# An antibody Fv against a Psychroflexus acyl carrier protein

The binder, an antibody Fv, covers a surface of the Psychroflexus acyl carrier protein where acidic loops adjoin a largely nonpolar helical face. All structures and binding effects described here come from computer prediction, not from experiment.

Target sequence: MKDKLIEEFKDILELEDETIEAESNFRDYDDWDSIAALSVMAYLDSEFNFSIKAEDFKQINTINQLVALMNKNA

Starting design: VH: QVQLQESGGDLVKPGGSLRLSCAASGFTYDDSKENWVRQAPGKGLEWLSSIDTLIDRINYADSVKGRFTISRDNAKNSLYLQMNSLRAEDTAVYYCARRDLSIYDPEPKEYWGQGTLVTVSS VL: QSALTQPPSASGSPGQSVTISCTGTSSEMGSDVYLSWYQQHPGKAPKLMIYEVSKRPSGVPDRFSGSKSGNTASLTVSGLQAEDEADYFCSSRDSKSLQVFGGGTKLTVL

The two are predicted to dock like this:
């Protein structure tokens, strides 16, 4: 789960030769925008059958927080 | 029926201030990216500012940063642009534009108002 | 000056095809997600014609098509009609992820 999310965030944020740490605030990246947010939310639904609400996603800043939220609702 | 209507365009002197409004109708309250874009007479389009409710972000073009302020009033479903320290080069038609941000519709729904004219002249 | 470069004009006869180019930096043109084309008739607001390089919103005729090769995007209008006479703008994001427009191309239908 976490490793797949890291790779998807790298693709969405266009991080070619760098990685994103699971504790890093992904909202601080310049390429973070609403298209990126929608792409992540769609990925959670398609890959993990996890339909996150926009209001819940707005409270998530790191991949670790996202994993914790997904595990609570599994 | 979705509509955007700009208002508040006027003739003002250099150094003056003006507040533009953009009233939206026919929308339910959803996350959106709302923008101000201007077009000087006979010139191209210039993006000025956006407010994005999905990611809680406001951005400004360098040309207006510090002089213009974008805001919205959710109760009135309205977008605003406060313009201070106006210059002759700010003379343009000002458009508001809205892109709906929905996880259920992958096609962008993008809406534009008719534009409102701002003239900055002595 | 505009970050995206377009020819100032283009022309064609009814039924012909016309291609309008848009050239940017590698950062502006590296992602497909933000590359869009707008049509603007005189006195009217812009209308989104193409998004994500080549996709059409509902209601846009299939004679409008888009492509990208390297740092140059292209809008092709096939089967040219009188109502296609308008200004056309490409759009993307700059290196700070802020929206930018091309300078525009005036398409004349002869």
């Amino acid at each position: 789960m976490k490793d797949k999310l890291i790779e998807e965030f790298k693709d969405i944020l266009e991080l070619e030769d760098e990685t994103i740490e699971a504790e890093s605030n992904f909202r601080d990246y310049d390429d973070w925008d609403s298209i990126a947010a929608l792409s992540v939310m769609a990925y959670l639904d398609s890959e993990f059958n996890f339909s996150i609400k926009a209001e819940d996603f707005k409270q998530i800043n790191t991949i670790n927080q996202l994993v914790a939220l997904m595990n609570k609702n599994a | 029926q979705v509509q955007l209507q700009e208002s508040g365009g006027d003739l003002v002197k250099p150094g003056g201030s003006l507040r533009l409004s953009c009233a939206a109708s026919g929308f339910t309250y959803d996350d959106s990216k709302e923008n101000w874009v201007r077009q000087a007479p006979g010139k191209g389009l210039e993006w000025l500012s956006s407010i994005d409710t999905l990611i809680d972000r406001i951005n400004y073009a360098d040309s207006v940063k510090g002089r213009f302020t974008i805001s919205r009033d959710n109760a009135k479903n309205s977008l605003y642009l406060q313009m201070n320290s106006l210059r002759a080069e700010d003379t343009a038609v000002y458009y508001c534009a809205r892109r709906d941000l929905s996880i259920y519709d992958p096609e962008p729904k993008e809406y534009w108002g008719q534009g409102t004219l701002v003239t900055v002249s002595s | 000056q505009s970050a995206l470069t377009q020819p100032p004009s283009a022309s064609g006869s009814p039924g012909q095809s016309v291609t309008i180019s848009c050239t940017g930096t590698s950062s502006e043109m590296g992602s497909d997600v933000y590359l869009s084309w707008y049509q603007q008739h005189p006195g009217k607001a812009p209308k989104l014609m193409i998004y994500e390089v080549s996709k059409r919103p509902s209601g846009v005729p299939d004679r409008f098509s888009g492509s990208k090769s390297g740092n140059t995007a292209s809008l092709t209008v096939s089967g040219l009609q009188a109502e296609d006479e308008a200004d056309y703008f490409c759009s993307s994001r700059d290196s700070k992820s802020l929206q930018v427009f091309g300078g525009g191309t005036k398409l004349t239908v002869l």

Residues are numbered sequentially along each chain, not by an antibody scheme. The target's loops present Glu14, Asp30, Asp31, Trp32 and Asp33, while its helices present Ser34, Ile35, Ala37, Leu38, Met41 and Lys58. Each variant is made from and compared with the current lead, initially the starting design.

## The target's acidic loops

Variant 1 combines light-chain p.Gly30Lys and p.Ser31Asn in CDR-L1 and is predicted to bind more tightly. Gly30 has no steady target contact, whereas lysine packs against target Glu14 and forms a salt bridge with it. Asn31 keeps the serine's hydrogen bond to Glu14 and adds packing. A positive charge and a hydrogen-bond donor both suit a carboxylate, although their shares cannot be separated. This variant becomes the current lead.

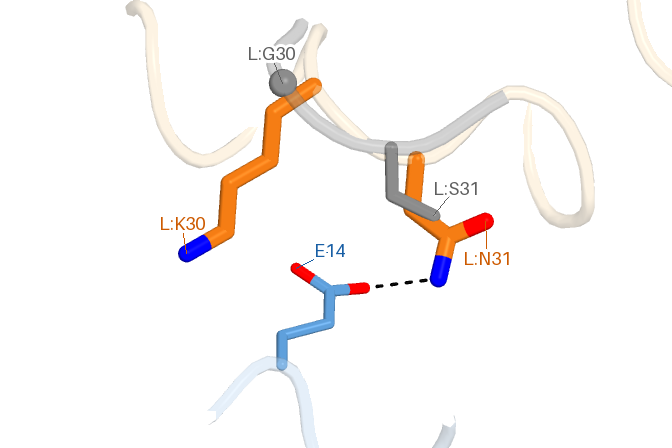
Light-chain p.Gly30Lys and p.Ser31Asn beside target Glu14, with old side chains gray, new ones orange and target residues blue. The close-ups each come from a single predicted structure, whose polar contacts are dashed; the text follows the consensus of the predictions, so the two can differ.

Variant 2, light-chain p.Ser97Val in CDR-L3, leaves predicted affinity essentially unchanged. Serine hydrogen-bonds to target Asp31 and the backbone of target Asp30, while valine makes no lasting contact. Those bonds apparently contribute little net stability, and serine stays.

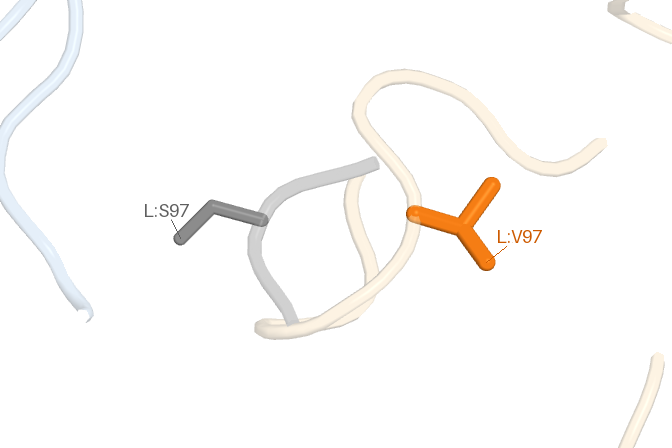
Light-chain p.Ser97Val, with the old binder laid onto the new pose and no target residue close enough to draw.

With light-chain p.Ser97Lys, variant 3, predicted affinity rises. In place of the serine's hydrogen bonds, lysine packs against target Asp30 and Asp31 and forms a salt bridge with Asp31. Since serine and valine perform alike, the gain probably reflects lysine's charge and reach. Lys97 joins the current lead.

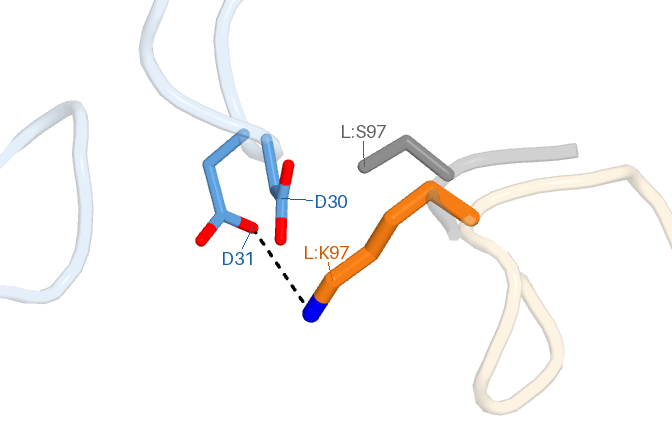
Light-chain p.Ser97Lys with target Asp30 and Asp31.

## The target's helical face and its borders

Variant 4 pairs heavy-chain p.Leu101Ile with light-chain p.Tyr34Asn and is predicted to bind far more weakly. In the current lead, Leu101 of CDR-H3 rests on target Ser34 and Leu38, while Tyr34 of CDR-L1 hydrogen-bonds to target Asp33 and packs against it and Ile35. The variant yields no reliable pose, so its contacts are unknown. Losing the aromatic ring or moving the aliphatic branch nearer the backbone could each spoil the fit. Neither substitution is kept.

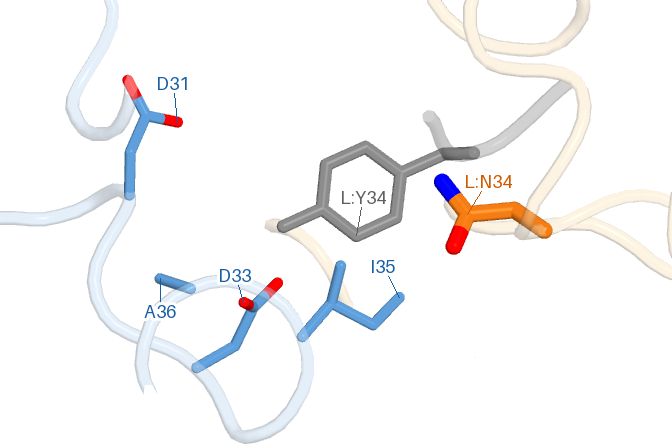
Light-chain p.Tyr34Asn with target Asp31, Asp33, Ile35 and Ala36.

Variant 5, heavy-chain p.Asp31Glu with p.Ser32Tyr in CDR-H1, is predicted to stabilize the complex. Glutamate preserves the aspartate's salt bridge to target Lys58 and, being longer, also packs against target Ala54. Position 32 has no steady target contact as either residue, but heavy-chain Ile103 gains packing on target Ala42. Extra reach or a subtle shift in the loops may explain the gain, and both substitutions pass into the current lead.

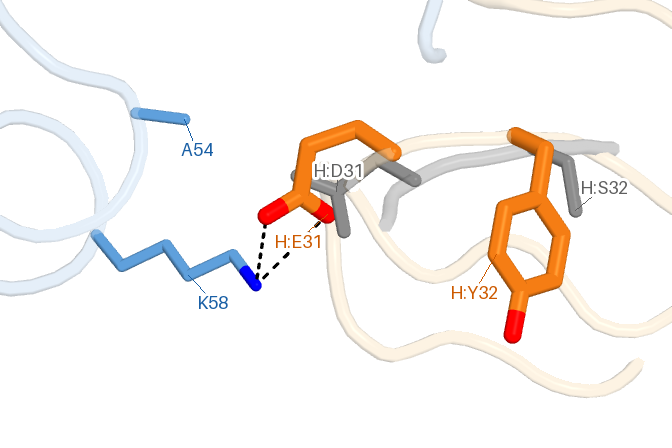
Heavy-chain p.Asp31Glu and p.Ser32Tyr with target Ala54 and Lys58.

Variant 6 introduces heavy-chain p.Asp52Gly and p.Ile55Thr in CDR-H2, and predicted affinity falls sharply. Asp52 hydrogen-bonds to target Ser34 and Ile55 packs against target Trp32 and Asp33, but their smaller replacements only graze this region. Heavy-chain Leu54 and Leu101 also lose their packing on Ser34. Heavy-chain Arg57 moves its hydrogen bond from the backbone of target Trp32 to that of target Tyr29, and light-chain Lys97 gains a salt bridge to target Glu14. These new contacts seem unable to offset the looser fit, and the pair is dropped.

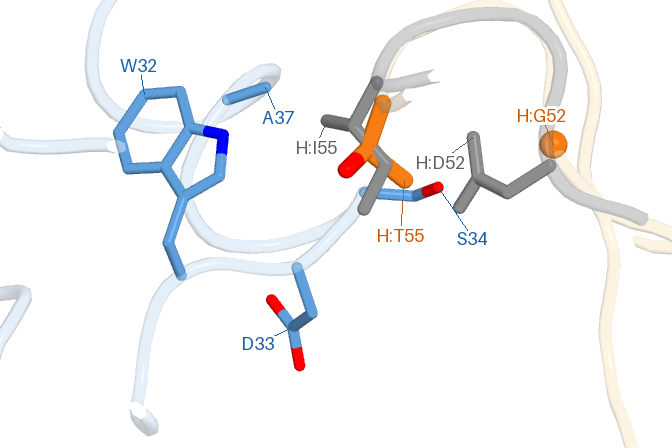
Heavy-chain p.Asp52Gly and p.Ile55Thr with target Trp32, Asp33, Ser34 and Ala37.

Heavy-chain p.Lys33Pro and p.Ile103Leu, together in variant 7, are predicted to destabilize the complex severely. Lys33 only brushes target Ser34, whereas Ile103 lies across target Leu38, Met41, Ala42 and Asp45. No dependable pose emerges after the change. Proline may distort CDR-H1, or leucine may fit the helix poorly; the current lead takes neither.

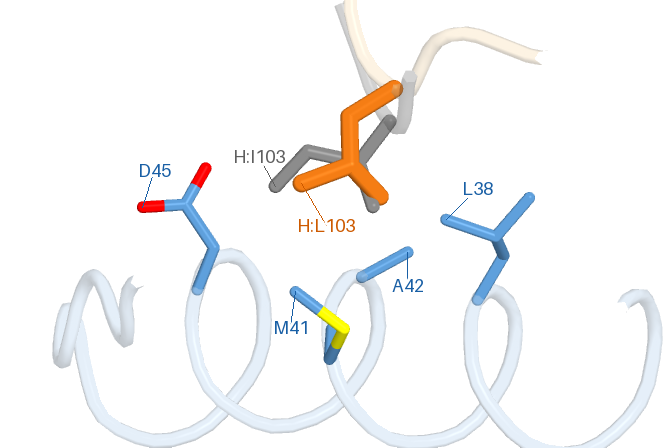
Heavy-chain p.Ile103Leu with target Leu38, Met41, Ala42 and Asp45.

## CDR-H1, CDR-H3 and the light-chain loops

Variant 8, heavy-chain p.Glu34Ser with light-chain p.Gln99Trp, is predicted to bind about as tightly as the current lead. Neither position, in CDR-H1 and CDR-L3 respectively, engages the target steadily before or after, which may explain why such changes in charge and size are tolerated. They are not retained.

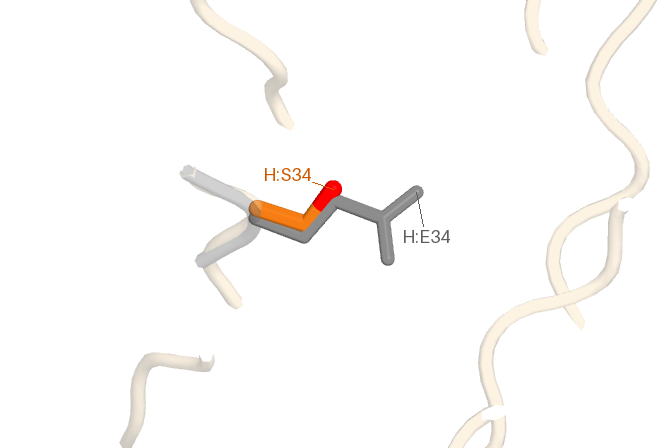
Heavy-chain p.Glu34Ser, with no target residue near enough to draw.

For variant 9, heavy-chain p.Tyr29Ala, predicted affinity holds steady. Neither tyrosine nor alanine has a persistent target contact at this CDR-H1 position, so the ring appears dispensable for modelled binding. The current lead is unchanged.

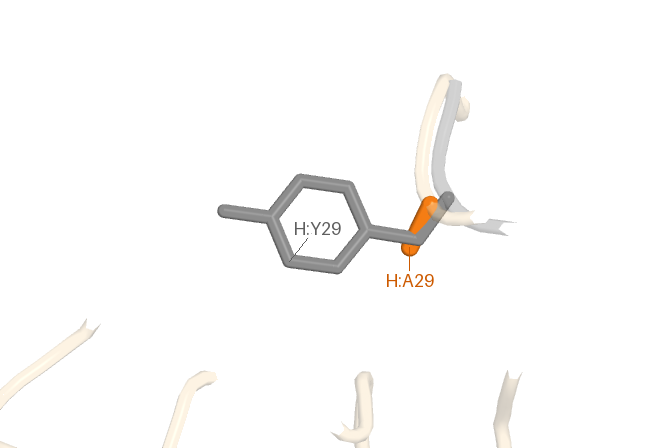
Heavy-chain p.Tyr29Ala, with no target residue within drawing range.

Variant 10 carries heavy-chain p.Leu101Asn and light-chain p.Lys97Ala, and is predicted to bind much more weakly. Asparagine keeps the leucine's contact with target Leu38 but not Ser34, and puts a polar amide against a nonpolar side chain. Alanine gives up the salt bridge to target Asp31 and scarcely reaches Asp30. Heavy-chain Ile103 also leaves target Ala42. Heavy-chain Arg99 gains contacts with target Ser34 and Ile35, and light-chain Lys30 packs on target Glu14, apparently without making up the loss. Either substitution could contribute, and both are discarded.

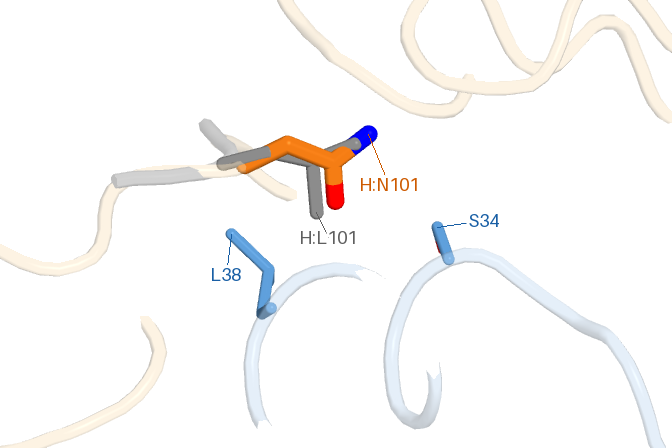
Heavy-chain p.Leu101Asn with target Ser34 and Leu38.

Variant 11 applies heavy-chain p.Tyr32Ser and light-chain p.Lys97Ser, restoring the starting residues, and predicted affinity falls. Ser97 recovers its hydrogen bonds to target Asp30 and Asp31 at the cost of the salt bridge, while heavy-chain position 32 still lacks steady contact. This agrees with the benefit of lysine in variant 3, but leaves the role of Tyr32 unresolved. The current lead keeps both Tyr32 and Lys97.

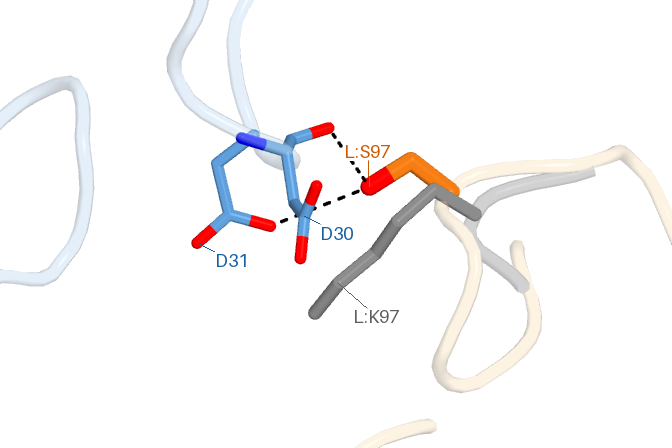
Light-chain p.Lys97Ser with target Asp30 and Asp31.

Light-chain p.Tyr34Trp, variant 12, is predicted to destabilize the complex. Tryptophan still packs on target Ile35 but loses the tyrosine's hydrogen bond and packing with target Asp33. The salt bridges from light-chain Lys30 to target Glu14 and from light-chain Arg93 to target Asp31 also disappear. The larger ring, lacking a hydroxyl, probably disturbs the surrounding polar network, and tyrosine remains.

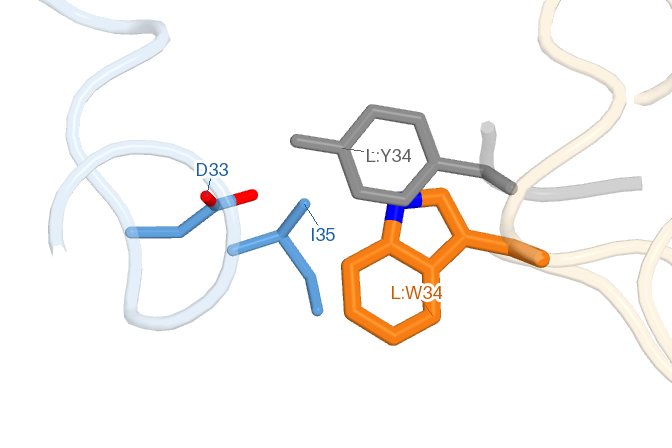
Light-chain p.Tyr34Trp with target Asp33 and Ile35.

## CDR-H2 and other contact loops

In variant 13, heavy-chain p.Leu54Ile and p.Arg99Leu, predicted affinity falls steeply. Leu54 of CDR-H2 covers target Ser34, Ala37, Leu38 and Met41, whereas isoleucine reaches only Ser34 and Leu38. In CDR-H3, Arg99 skims target Ile35, and leucine has no steady contact. Heavy-chain Asp52 gains packing on Ser34, but heavy-chain Leu101 loses it, and heavy-chain Glu31 loses its salt bridge to target Lys58. Poorer coverage of the helix is a plausible cause, as is removing a positive charge near an acidic target. The pair is set aside.

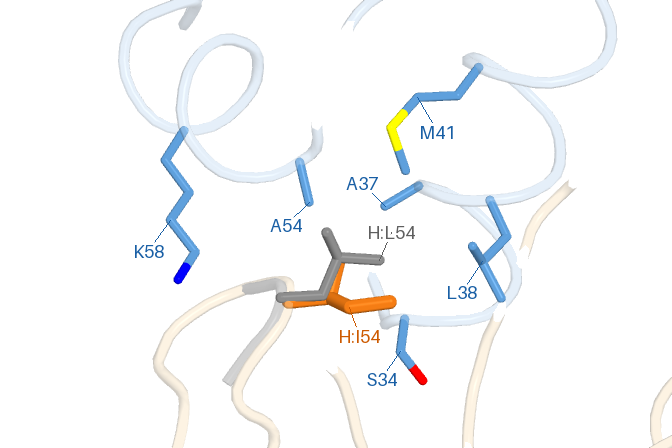
Heavy-chain p.Leu54Ile with target Ser34, Ala37, Leu38, Met41, Ala54 and Lys58.

Variant 14, heavy-chain p.Leu54Thr with light-chain p.Lys30Tyr, is predicted to destabilize the complex greatly. No trustworthy pose is obtained, so any explanation rests on the earlier contacts. Threonine is shorter and more polar than the leucine covering the target helix, and tyrosine cannot reproduce the lysine's salt bridge to target Glu14. Neither is adopted.

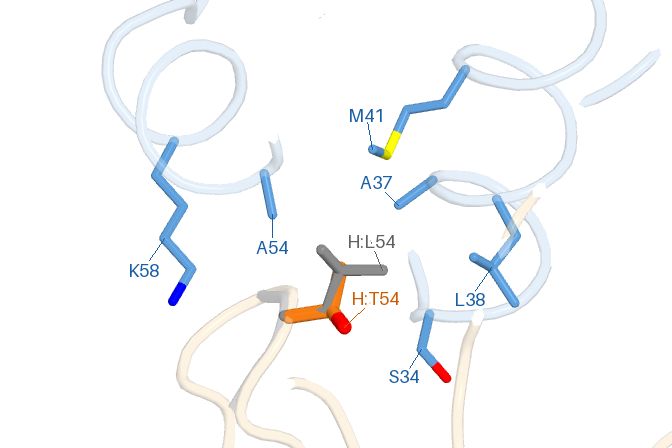
Heavy-chain p.Leu54Thr, laid onto the earlier design's pose, with target Ser34, Ala37, Leu38, Met41, Ala54 and Lys58.

Variant 15 combines heavy-chain p.Asp56Ile with light-chain p.Arg93Tyr and shows little change in predicted affinity. Isoleucine packs against target Lys58, which the aspartate hardly touches. Tyrosine in CDR-L3 forfeits the arginine's salt bridges to target Asp31 and Asp33 and makes no steady contact. Heavy-chain Leu54 also loses packing on target Ser34, and light-chain Asn31 on target Glu14. The contacts do not readily explain the neutral result: the new packing may compensate, or the bridges may matter little. The current lead stands.

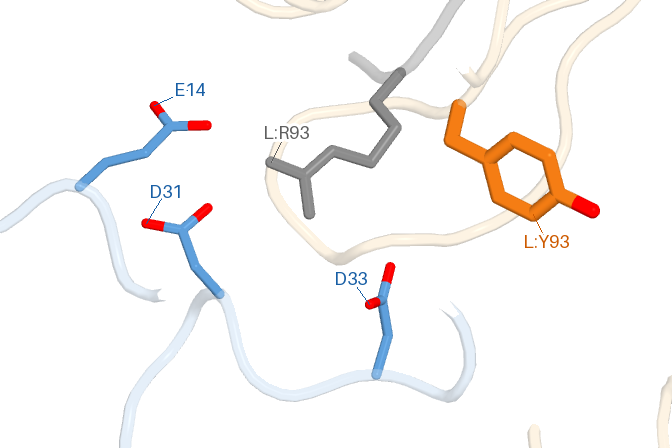
Light-chain p.Arg93Tyr with target Glu14, Asp31 and Asp33.

## The complete interface

The best design is variant 5, which carries light-chain p.Gly30Lys, p.Ser31Asn and p.Ser97Lys with heavy-chain p.Asp31Glu and p.Ser32Tyr. It is predicted to bind far more tightly than the starting design, and its interface is modelled with confidence.

Final design: VH: QVQLQESGGDLVKPGGSLRLSCAASGFTYDEYKENWVRQAPGKGLEWLSSIDTLIDRINYADSVKGRFTISRDNAKNSLYLQMNSLRAEDTAVYYCARRDLSIYDPEPKEYWGQGTLVTVSS VL: QSALTQPPSASGSPGQSVTISCTGTSSEMKNDVYLSWYQQHPGKAPKLMIYEVSKRPSGVPDRFSGSKSGNTASLTVSGLQAEDEADYFCSSRDSKKLQVFGGGTKLTVL

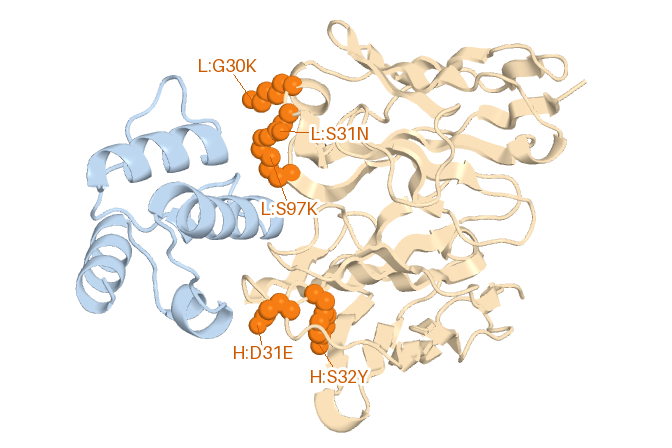
The final complex, with the target pale blue, the binder pale orange and side chains that differ from the start as orange spheres.

The predictions favor complementary charges around a closely fitted nonpolar center. On the light chain, the clearest preferences are lysine at 97, facing target Asp30 and Asp31, and tyrosine at 34, spanning target Asp33 and Ile35. Lys30 and Asn31 are favored as a pair at target Glu14, while the need for Arg93 is uncertain.

On the heavy chain, the predictions favor keeping aliphatic Leu54, Leu101 and Ile103 against the helix around target Leu38, with Asp52 accepting a hydrogen bond from target Ser34 and Ile55 covering target Trp32. Glu31, introduced alongside Tyr32, supplies a long acidic side chain for target Lys58. The evidence for all these heavy-chain positions comes from paired substitutions.

The predictions argue against shrinking the central side chains or making them polar, enlarging light-chain Tyr34, and assuming that leucine and isoleucine are interchangeable. Proline at heavy-chain position 33 is also suspect, and the substitutions tried at heavy-chain 29 and 34 and light-chain 99 bring no predicted gain.